User: The target is a PqqD family protein from Clostridium: MNLCVNESIIWYQNDDEIIITGIDDEKLFKLNPISSEIFTLIIADDNYDTIIDKLCLKYGKNNKDIIINDVNEFIDDMKLLKVFKE

The starting design is a 64-residue minibinder: RHHRRYVVIFVVLENGEKEAMEMDPEEFEELRRNNPDWREELKRRLERELGKEIERLLVFEIED

Modelled complex:
Amino acid sequence: MNLCVNESIIWYQNDDEIIITGIDDEKLFKLNPISSEIFTLIIADDNYDTIIDKLCLKYGKNNKDIIINDVNEFIDDMKLLKVFKE
Amino acid sequence: RHHRRYVVIFVVLENGEKEAMEMDPEEFEELRRNNPDWREELKRRLERELGKEIERLLVFEIED
Repeated sequence: MNLCVNESIIWYQNDDEIIITGIDDEKLFKLNPISSEIFTLIIADDNYDTIIDKLCLKYGKNNKDIIINDVNEFIDDMKLLKVFKE
Repeated sequence: RHHRRYVVIFVVLENGEKEAMEMDPEEFEELRRNNPDWREELKRRLERELGKEIERLLVFEIED
């Protein structure tokens, strides 16, 4: 699964949190540390399965179903906010 | 986790390149105090520093 970030967005990482803008000039979205980690993996790695594997390695393979659900929910949210392309 | 205030500047350059940078909040307040058209002054300073024309400038004050 290859995801495309909307060309208009800009982000800035402060410690473990990412801030995103560029969809609406007056709006800024702040990602919590977990969402920021998912976002970072997505923009650096186009392969969905690799992203899931990396998160499972860090957080435990027994959490795989929870991790998949969280990643998919994050992707859906980013598409809804137009940070990611549909 | 402690609370700090900072200013983030997002820049879209004329060639489509994007940059983000921090500005110290006290420096930002001094800029606004001393320059009635502070957005244009900030844009001019950043264009000088970057050596490129800025198409779009967004400024946010953030408390962490």

Where do they meet?

Model: The binder lays three strands against a largely strand-built face of the target. Binder F10 rests against target I10, W11, Y12 and T21. Binder V8, A20 and E22 gather around target Y12, with E22 hydrogen bonding to it, while binder K18 bonds to the backbone of target E7 and I9. On the binder's third strand, R56 forms a salt bridge with target D25, F60 covers target T21, E26, K27 and L28, and I62 meets target I19. All structures and binding effects here are computed predictions, not laboratory measurements.

User: What does F60G do to the starting design?

Model: It is predicted to boost binding, and this design becomes the running best. The ring's broad contact shrinks to a faint touch on target L28. Meanwhile, binder F10 reaches target L28 and binder V12 reaches target I23. Binder Y6 switches its hydrogen bond from target N14 to E17, binder K18 loses its bond to target I9, and binder R56 loses its salt bridge. Removing the ring may let the neighbouring hydrophobic side chains settle closer.

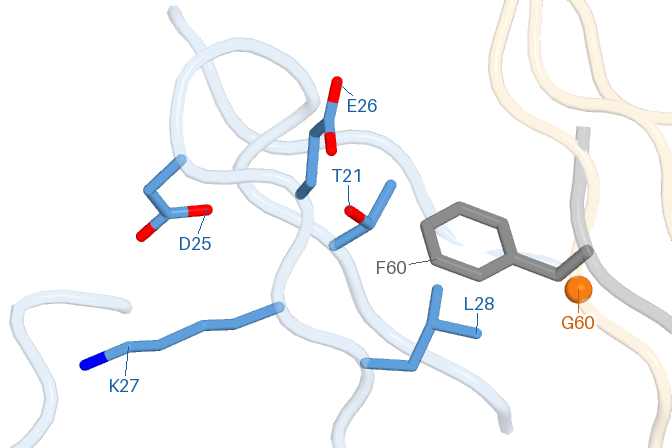
F60G, with the old side chain in gray, the new residue in orange, and target T21, D25, E26, K27 and L28 in blue. The close-ups each come from a single predicted structure, whose polar contacts are dashed; the text follows the consensus of the predictions, so the two can differ.

User: What about N15D/D64N?

Model: The pair is predicted to be helpful, and both loop mutations carry forward. Binder position 15 has no lasting target contact either way. Binder D64 puts a negative charge near target E17, whereas neutral N64 hydrogen bonds to it. Binder R56 also gains contact with target I23. Relief of charge repulsion is a plausible reason, though neither mutation is tried alone.

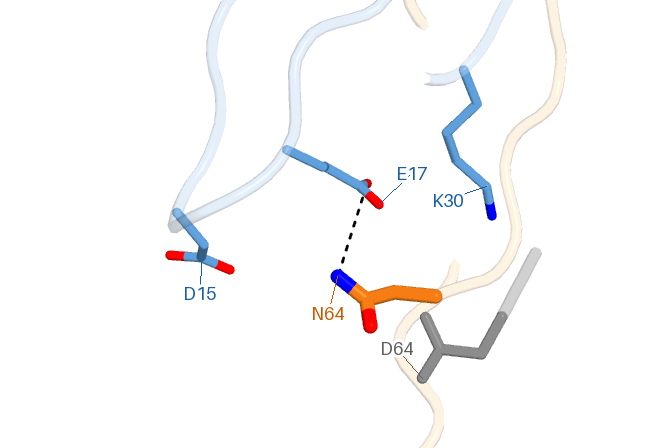
D64N with target D15, E17 and K30.

User: How does I62F fare?

Model: It is predicted to diminish binding, so I62 stays. On the third strand, phenylalanine keeps the contact with target I19 and adds L28, while binder N64 gains hydrogen bonds to target N14 and D15. These gains do not explain the decline, and they show that extra contacts need not mean a better fit.

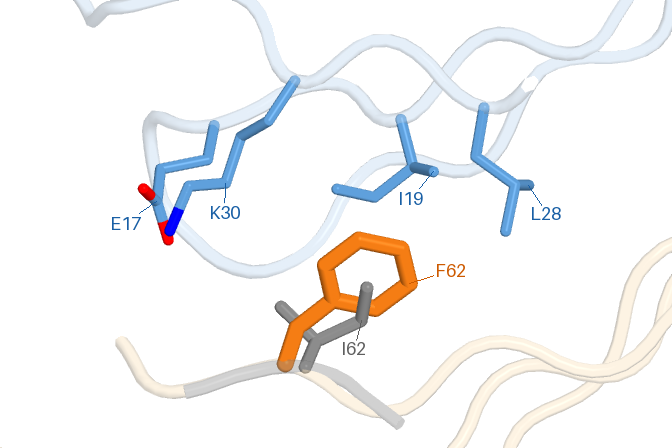
I62F with target E17, I19, L28 and K30.

User: And M21Q, on the second strand?

Model: This mutation is predicted to be harmful and is dropped. Methionine and glutamine both only graze target Y12, so the contacts offer no explanation. A polar amide may suit the binder's own packing less well.

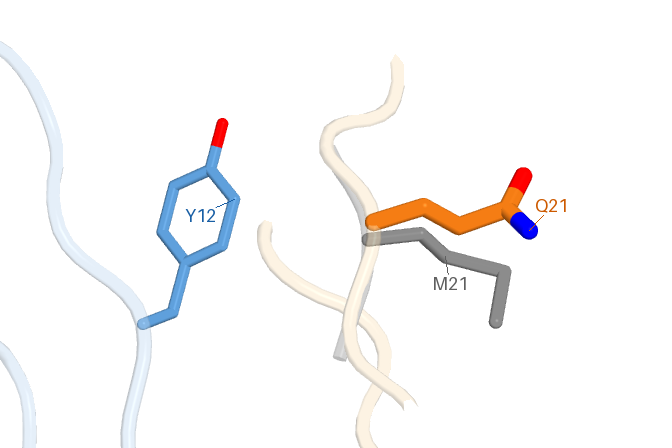
M21Q with target Y12.

User: What happens with R4E/F10I?

Model: Together they are predicted to diminish binding sharply, and the running best stands. Beforehand, binder R4 only brushes target N14 from a loop, but F10 on the first strand spans target I10, W11, Y12, I19, T21 and L28. Afterwards, the binder cannot be placed reliably. Isoleucine may underfill the ring's space, or glutamate may be repelled by this acidic surface, but the effects cannot be separated.

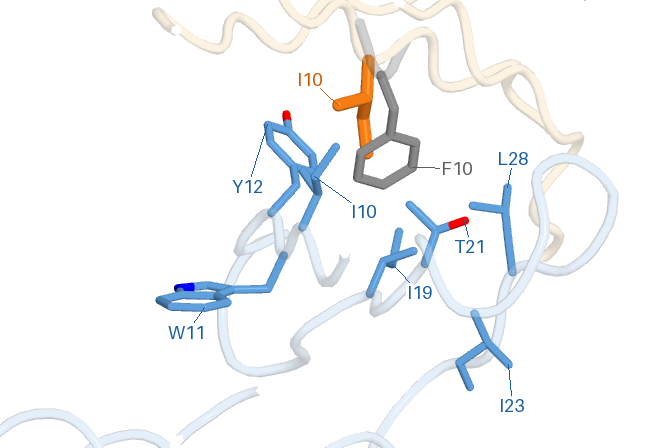
F10I with target I10, W11, Y12, I19, T21, I23 and L28.

User: What does R4Q do by itself?

Model: It is predicted to be harmful, so arginine remains. Glutamine gives up the light touch on target N14 and finds no stable partner, although binder K18 regains its bond to the backbone of target I9. Both replacements at position 4 remove a positive charge, which may be useful near the target's acidic D15, D16 and E17.

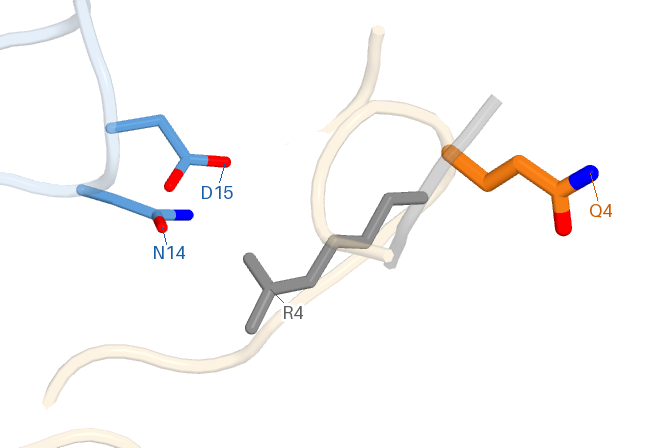
R4Q with target N14 and D15.

User: And R56K, on the third strand?

Model: Lysine is predicted to boost binding, giving a new running best. Arginine at this stage touches target I23 and forms a salt bridge with D24. Lysine does both and also nestles against D24. Elsewhere, binder R4 gains a salt bridge with target D16, binder N64 hydrogen bonds to that same aspartate, and binder K18 bonds to the backbone of target I9. The slimmer cation may help the whole binder seat itself.

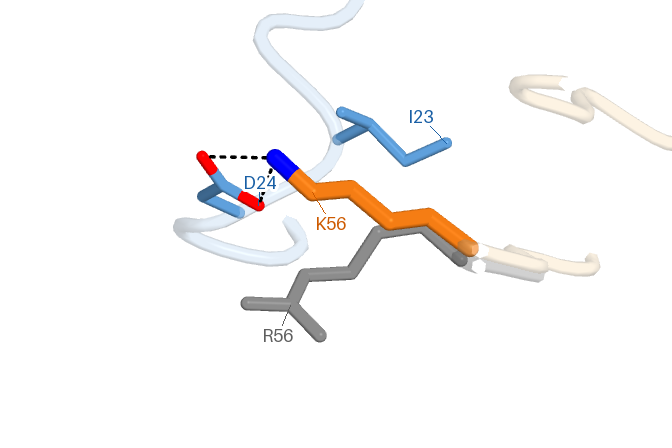
R56K with target I23 and D24.

User: What does I62F do with K56 in place?

Model: Again it is predicted to diminish binding and is left out. The ring adds target L28 to the I19 contact, and binder E22 and N64 gain hydrogen bonds to target N14. However, binder Y6 trades its bond to N14, present again in the running best, for simple packing. Binder R4 loses its salt bridge, and K56 its snug contact with target D24. Two similar results suggest that the ring disturbs the fit.

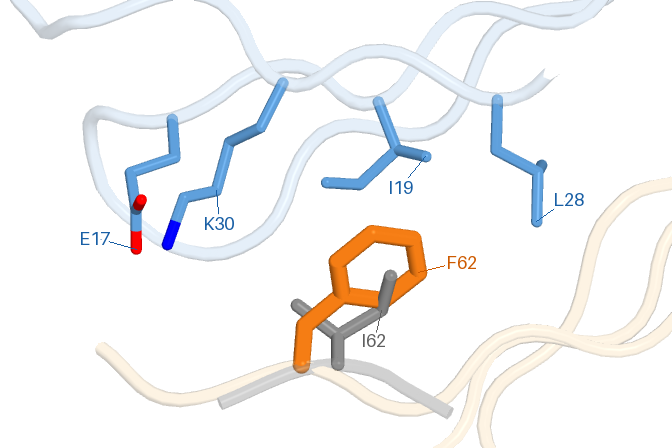
I62F alongside target E17, I19, L28 and K30.

User: How about V11I?

Model: It is predicted to be harmless, with no clear gain, so the running best keeps valine. Either residue at this first-strand position only skims target I10 and I23, and the extra carbon adds no contact.

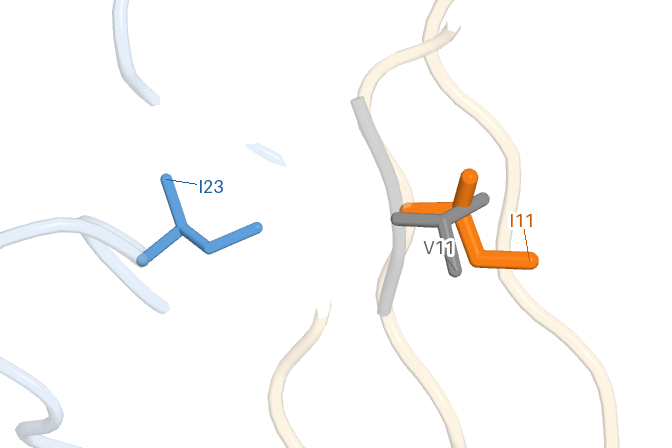
V11I with target I23.

User: What comes of V59A?

Model: It is predicted to be very harmful and is discarded. Binder V59, on the third strand, has no persistent target contact, yet the alanine design has no dependable bound position. Valine favors strands more than alanine does and fills more space, so it may support the sheet that presents the contacting residues.

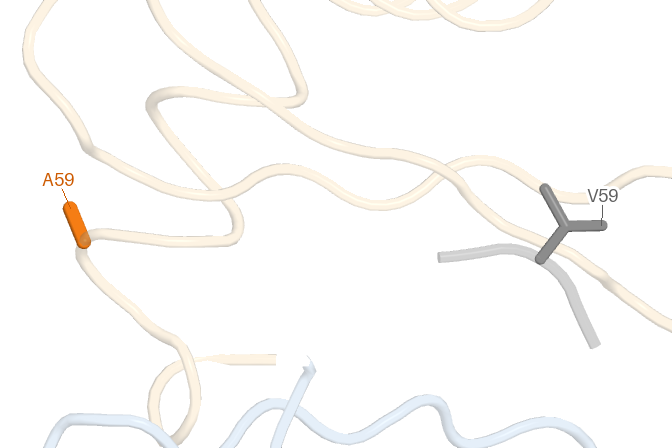
V59A laid onto the earlier design's pose, with no target residue near enough to draw.

User: And G60H?

Model: Histidine is predicted to diminish binding greatly, so glycine stays. G60 scarcely reaches target L28, and with H60 the binder's placement becomes uncertain. Glycine outperforms both rings tried here, which suggests limited room. The starting design does accommodate phenylalanine, so histidine's polarity may add to the cost.

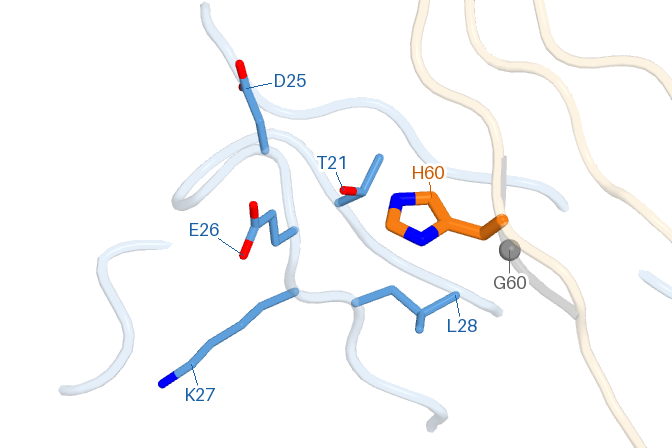
G60H with target T21, D25, E26, K27 and L28.

User: What about E27D, in the binder's first helix?

Model: Binding is predicted to be essentially unchanged, and the mutation is not adopted. Neither residue holds a contact with the target, and the shorter side chain keeps the same charge.

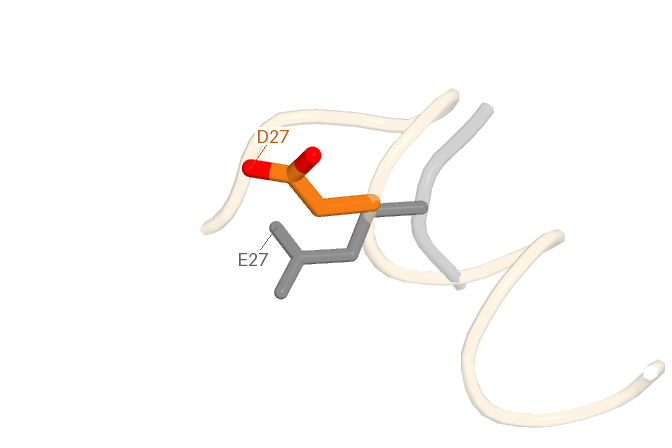
E27D, with no target residue near enough to draw.

User: How does E22I turn out?

Model: It is predicted to be severely harmful, and the running best is retained. From the second strand, binder E22 both leans on target Y12 and hydrogen bonds to it, while isoleucine can only lean. Binder K56 also loses its packing against target D24, and binder N64 its bond to target D16 and packing against E17. The tyrosine seems to need a polar partner here.

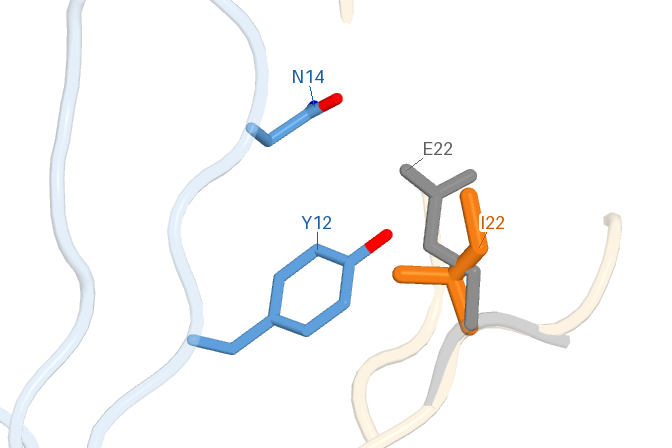
E22I with target Y12 and N14.

User: And N64H, at the binder's end?

Model: This is predicted to diminish binding, so N64 remains. Asparagine hydrogen bonds to target D16 while lying against E17, whereas histidine directs both interactions to E17. Engaging both acidic residues with a small neutral amide may hold the tail better.

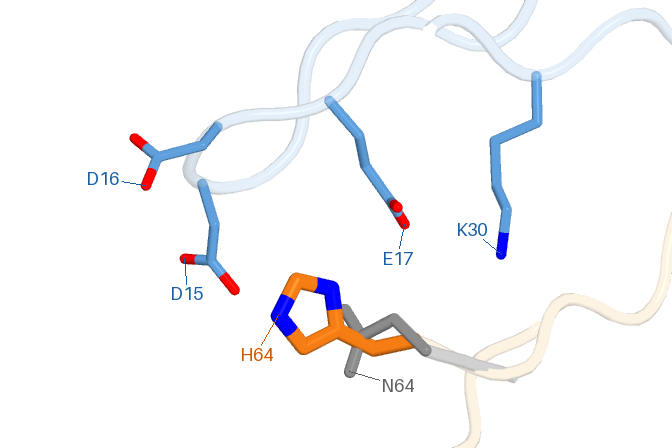
N64H with target D15, D16, E17 and K30.

User: What does E61P do?

Model: Proline is predicted to be highly harmful and is not kept. Binder E61 has no regular partner on the target, but the mutant yields no trustworthy complex. Proline lacks the backbone NH used in strand pairing, so it probably distorts the third strand.

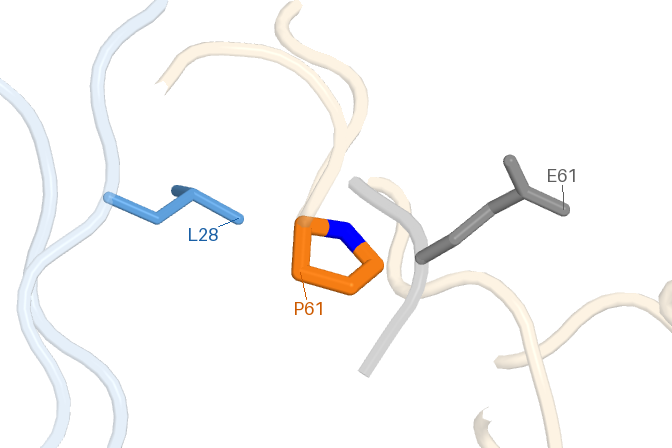
E61P with target L28.

User: What about E19Y/K56L?

Model: The combination is predicted to diminish binding steeply and is set aside. In the running best, binder E19 on the second strand just brushes target I10, while K56 lies against target I23 and D24 and pairs with the latter's charge. The mutant has no reliable docking arrangement. Leucine cannot form that salt bridge, but the bulky tyrosine could also be responsible.

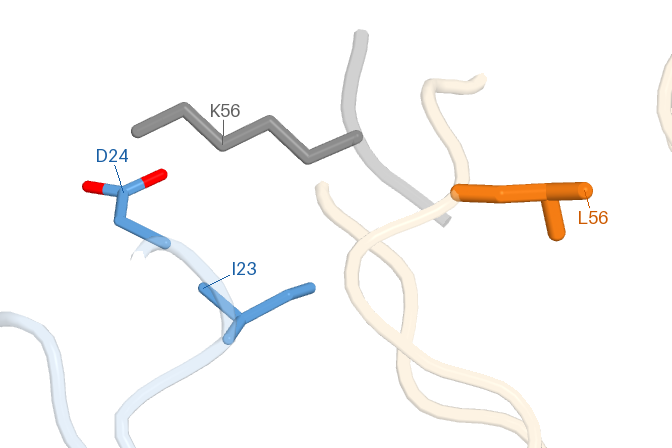
K56L laid onto the earlier design's pose, with target I23 and D24.

User: And E22H/I62M?

Model: This pair is predicted to be very harmful, and neither mutation carries forward. Binder H22 keeps both the packing and a hydrogen bond with target Y12, and M62 adds target K30 to the I19 contact. Binder R4 loses its salt bridge, and Y6 loses its bonds to target N14 and E17, resting against N14 instead. A hydrogen bond from position 22 may not suffice, though methionine could equally be at fault.

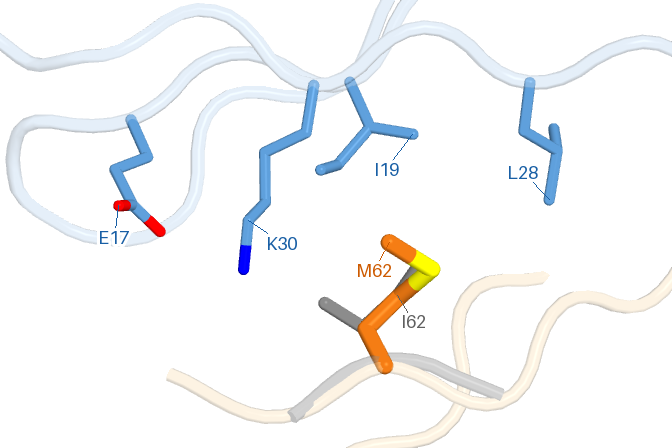
I62M with target E17, I19, L28 and K30.

User: What is the effect of E22A?

Model: Alanine is predicted to diminish binding markedly, so E22 stays. It still touches target Y12 but cannot hydrogen bond to it. Binder R4 and N64 both lose their links to target D16, and binder Y6 loses its bond to target E17 while gaining packing against N14. Since small and large nonpolar replacements both fare badly, the carboxylate is probably what matters.

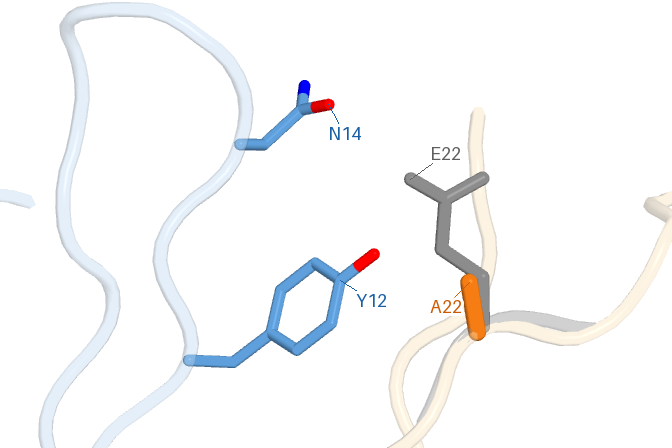
E22A with target Y12 and N14.

User: Which design is best overall?

Model: It carries N15D/R56K/F60G/D64N and is predicted to bind far better than the start, with a confidently modelled interface. Its sequence is: RHHRRYVVIFVVLEDGEKEAMEMDPEEFEELRRNNPDWREELKRRLERELGKEIEKLLVGEIEN

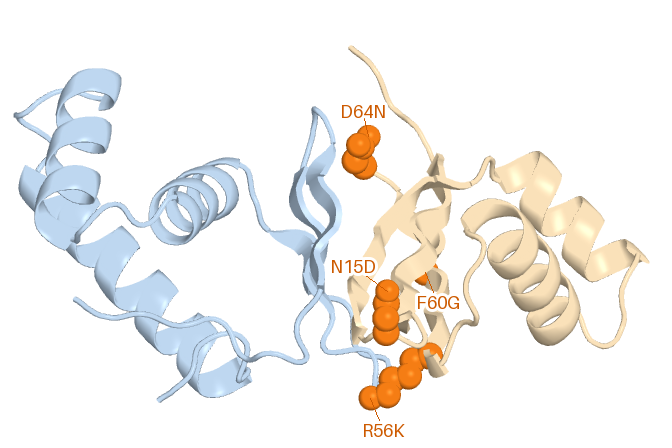
The final complex, with the target in pale blue, the binder in pale orange and side chains that differ from the start as orange spheres.

User: What does this target want from a binder?

Model: The predictions favor a sheet with a close-fitting hydrophobic centre. Aromatic binder F10 spans the patch around target I10, Y12, I19 and L28, although it is never changed alone. Binder V12 and L58 cover target I23, and I62 meets target I19. Target Y12 is surrounded by binder Y6, V8, A20 and E22, with a strong preference for the hydrogen-bonding glutamate over nonpolar replacements.

Around the rim, they favor positive or neutral polar partners for the target's acids: binder R4 for target D16, binder K56 for target D24, and binder N64 beside target D16 and E17. Further hydrogen bonds run from binder Y6 to target N14 and E17, from binder K18 to the backbone of target E7 and I9, and from the backbone of binder E63 to target K30.

On the binder's third strand, the predictions favor glycine at 60 and disfavor rings at 60 or 62, even where these add contacts. They also argue against alanine at 59 and proline at 61, positions that seem to serve the interface by holding the sheet in shape.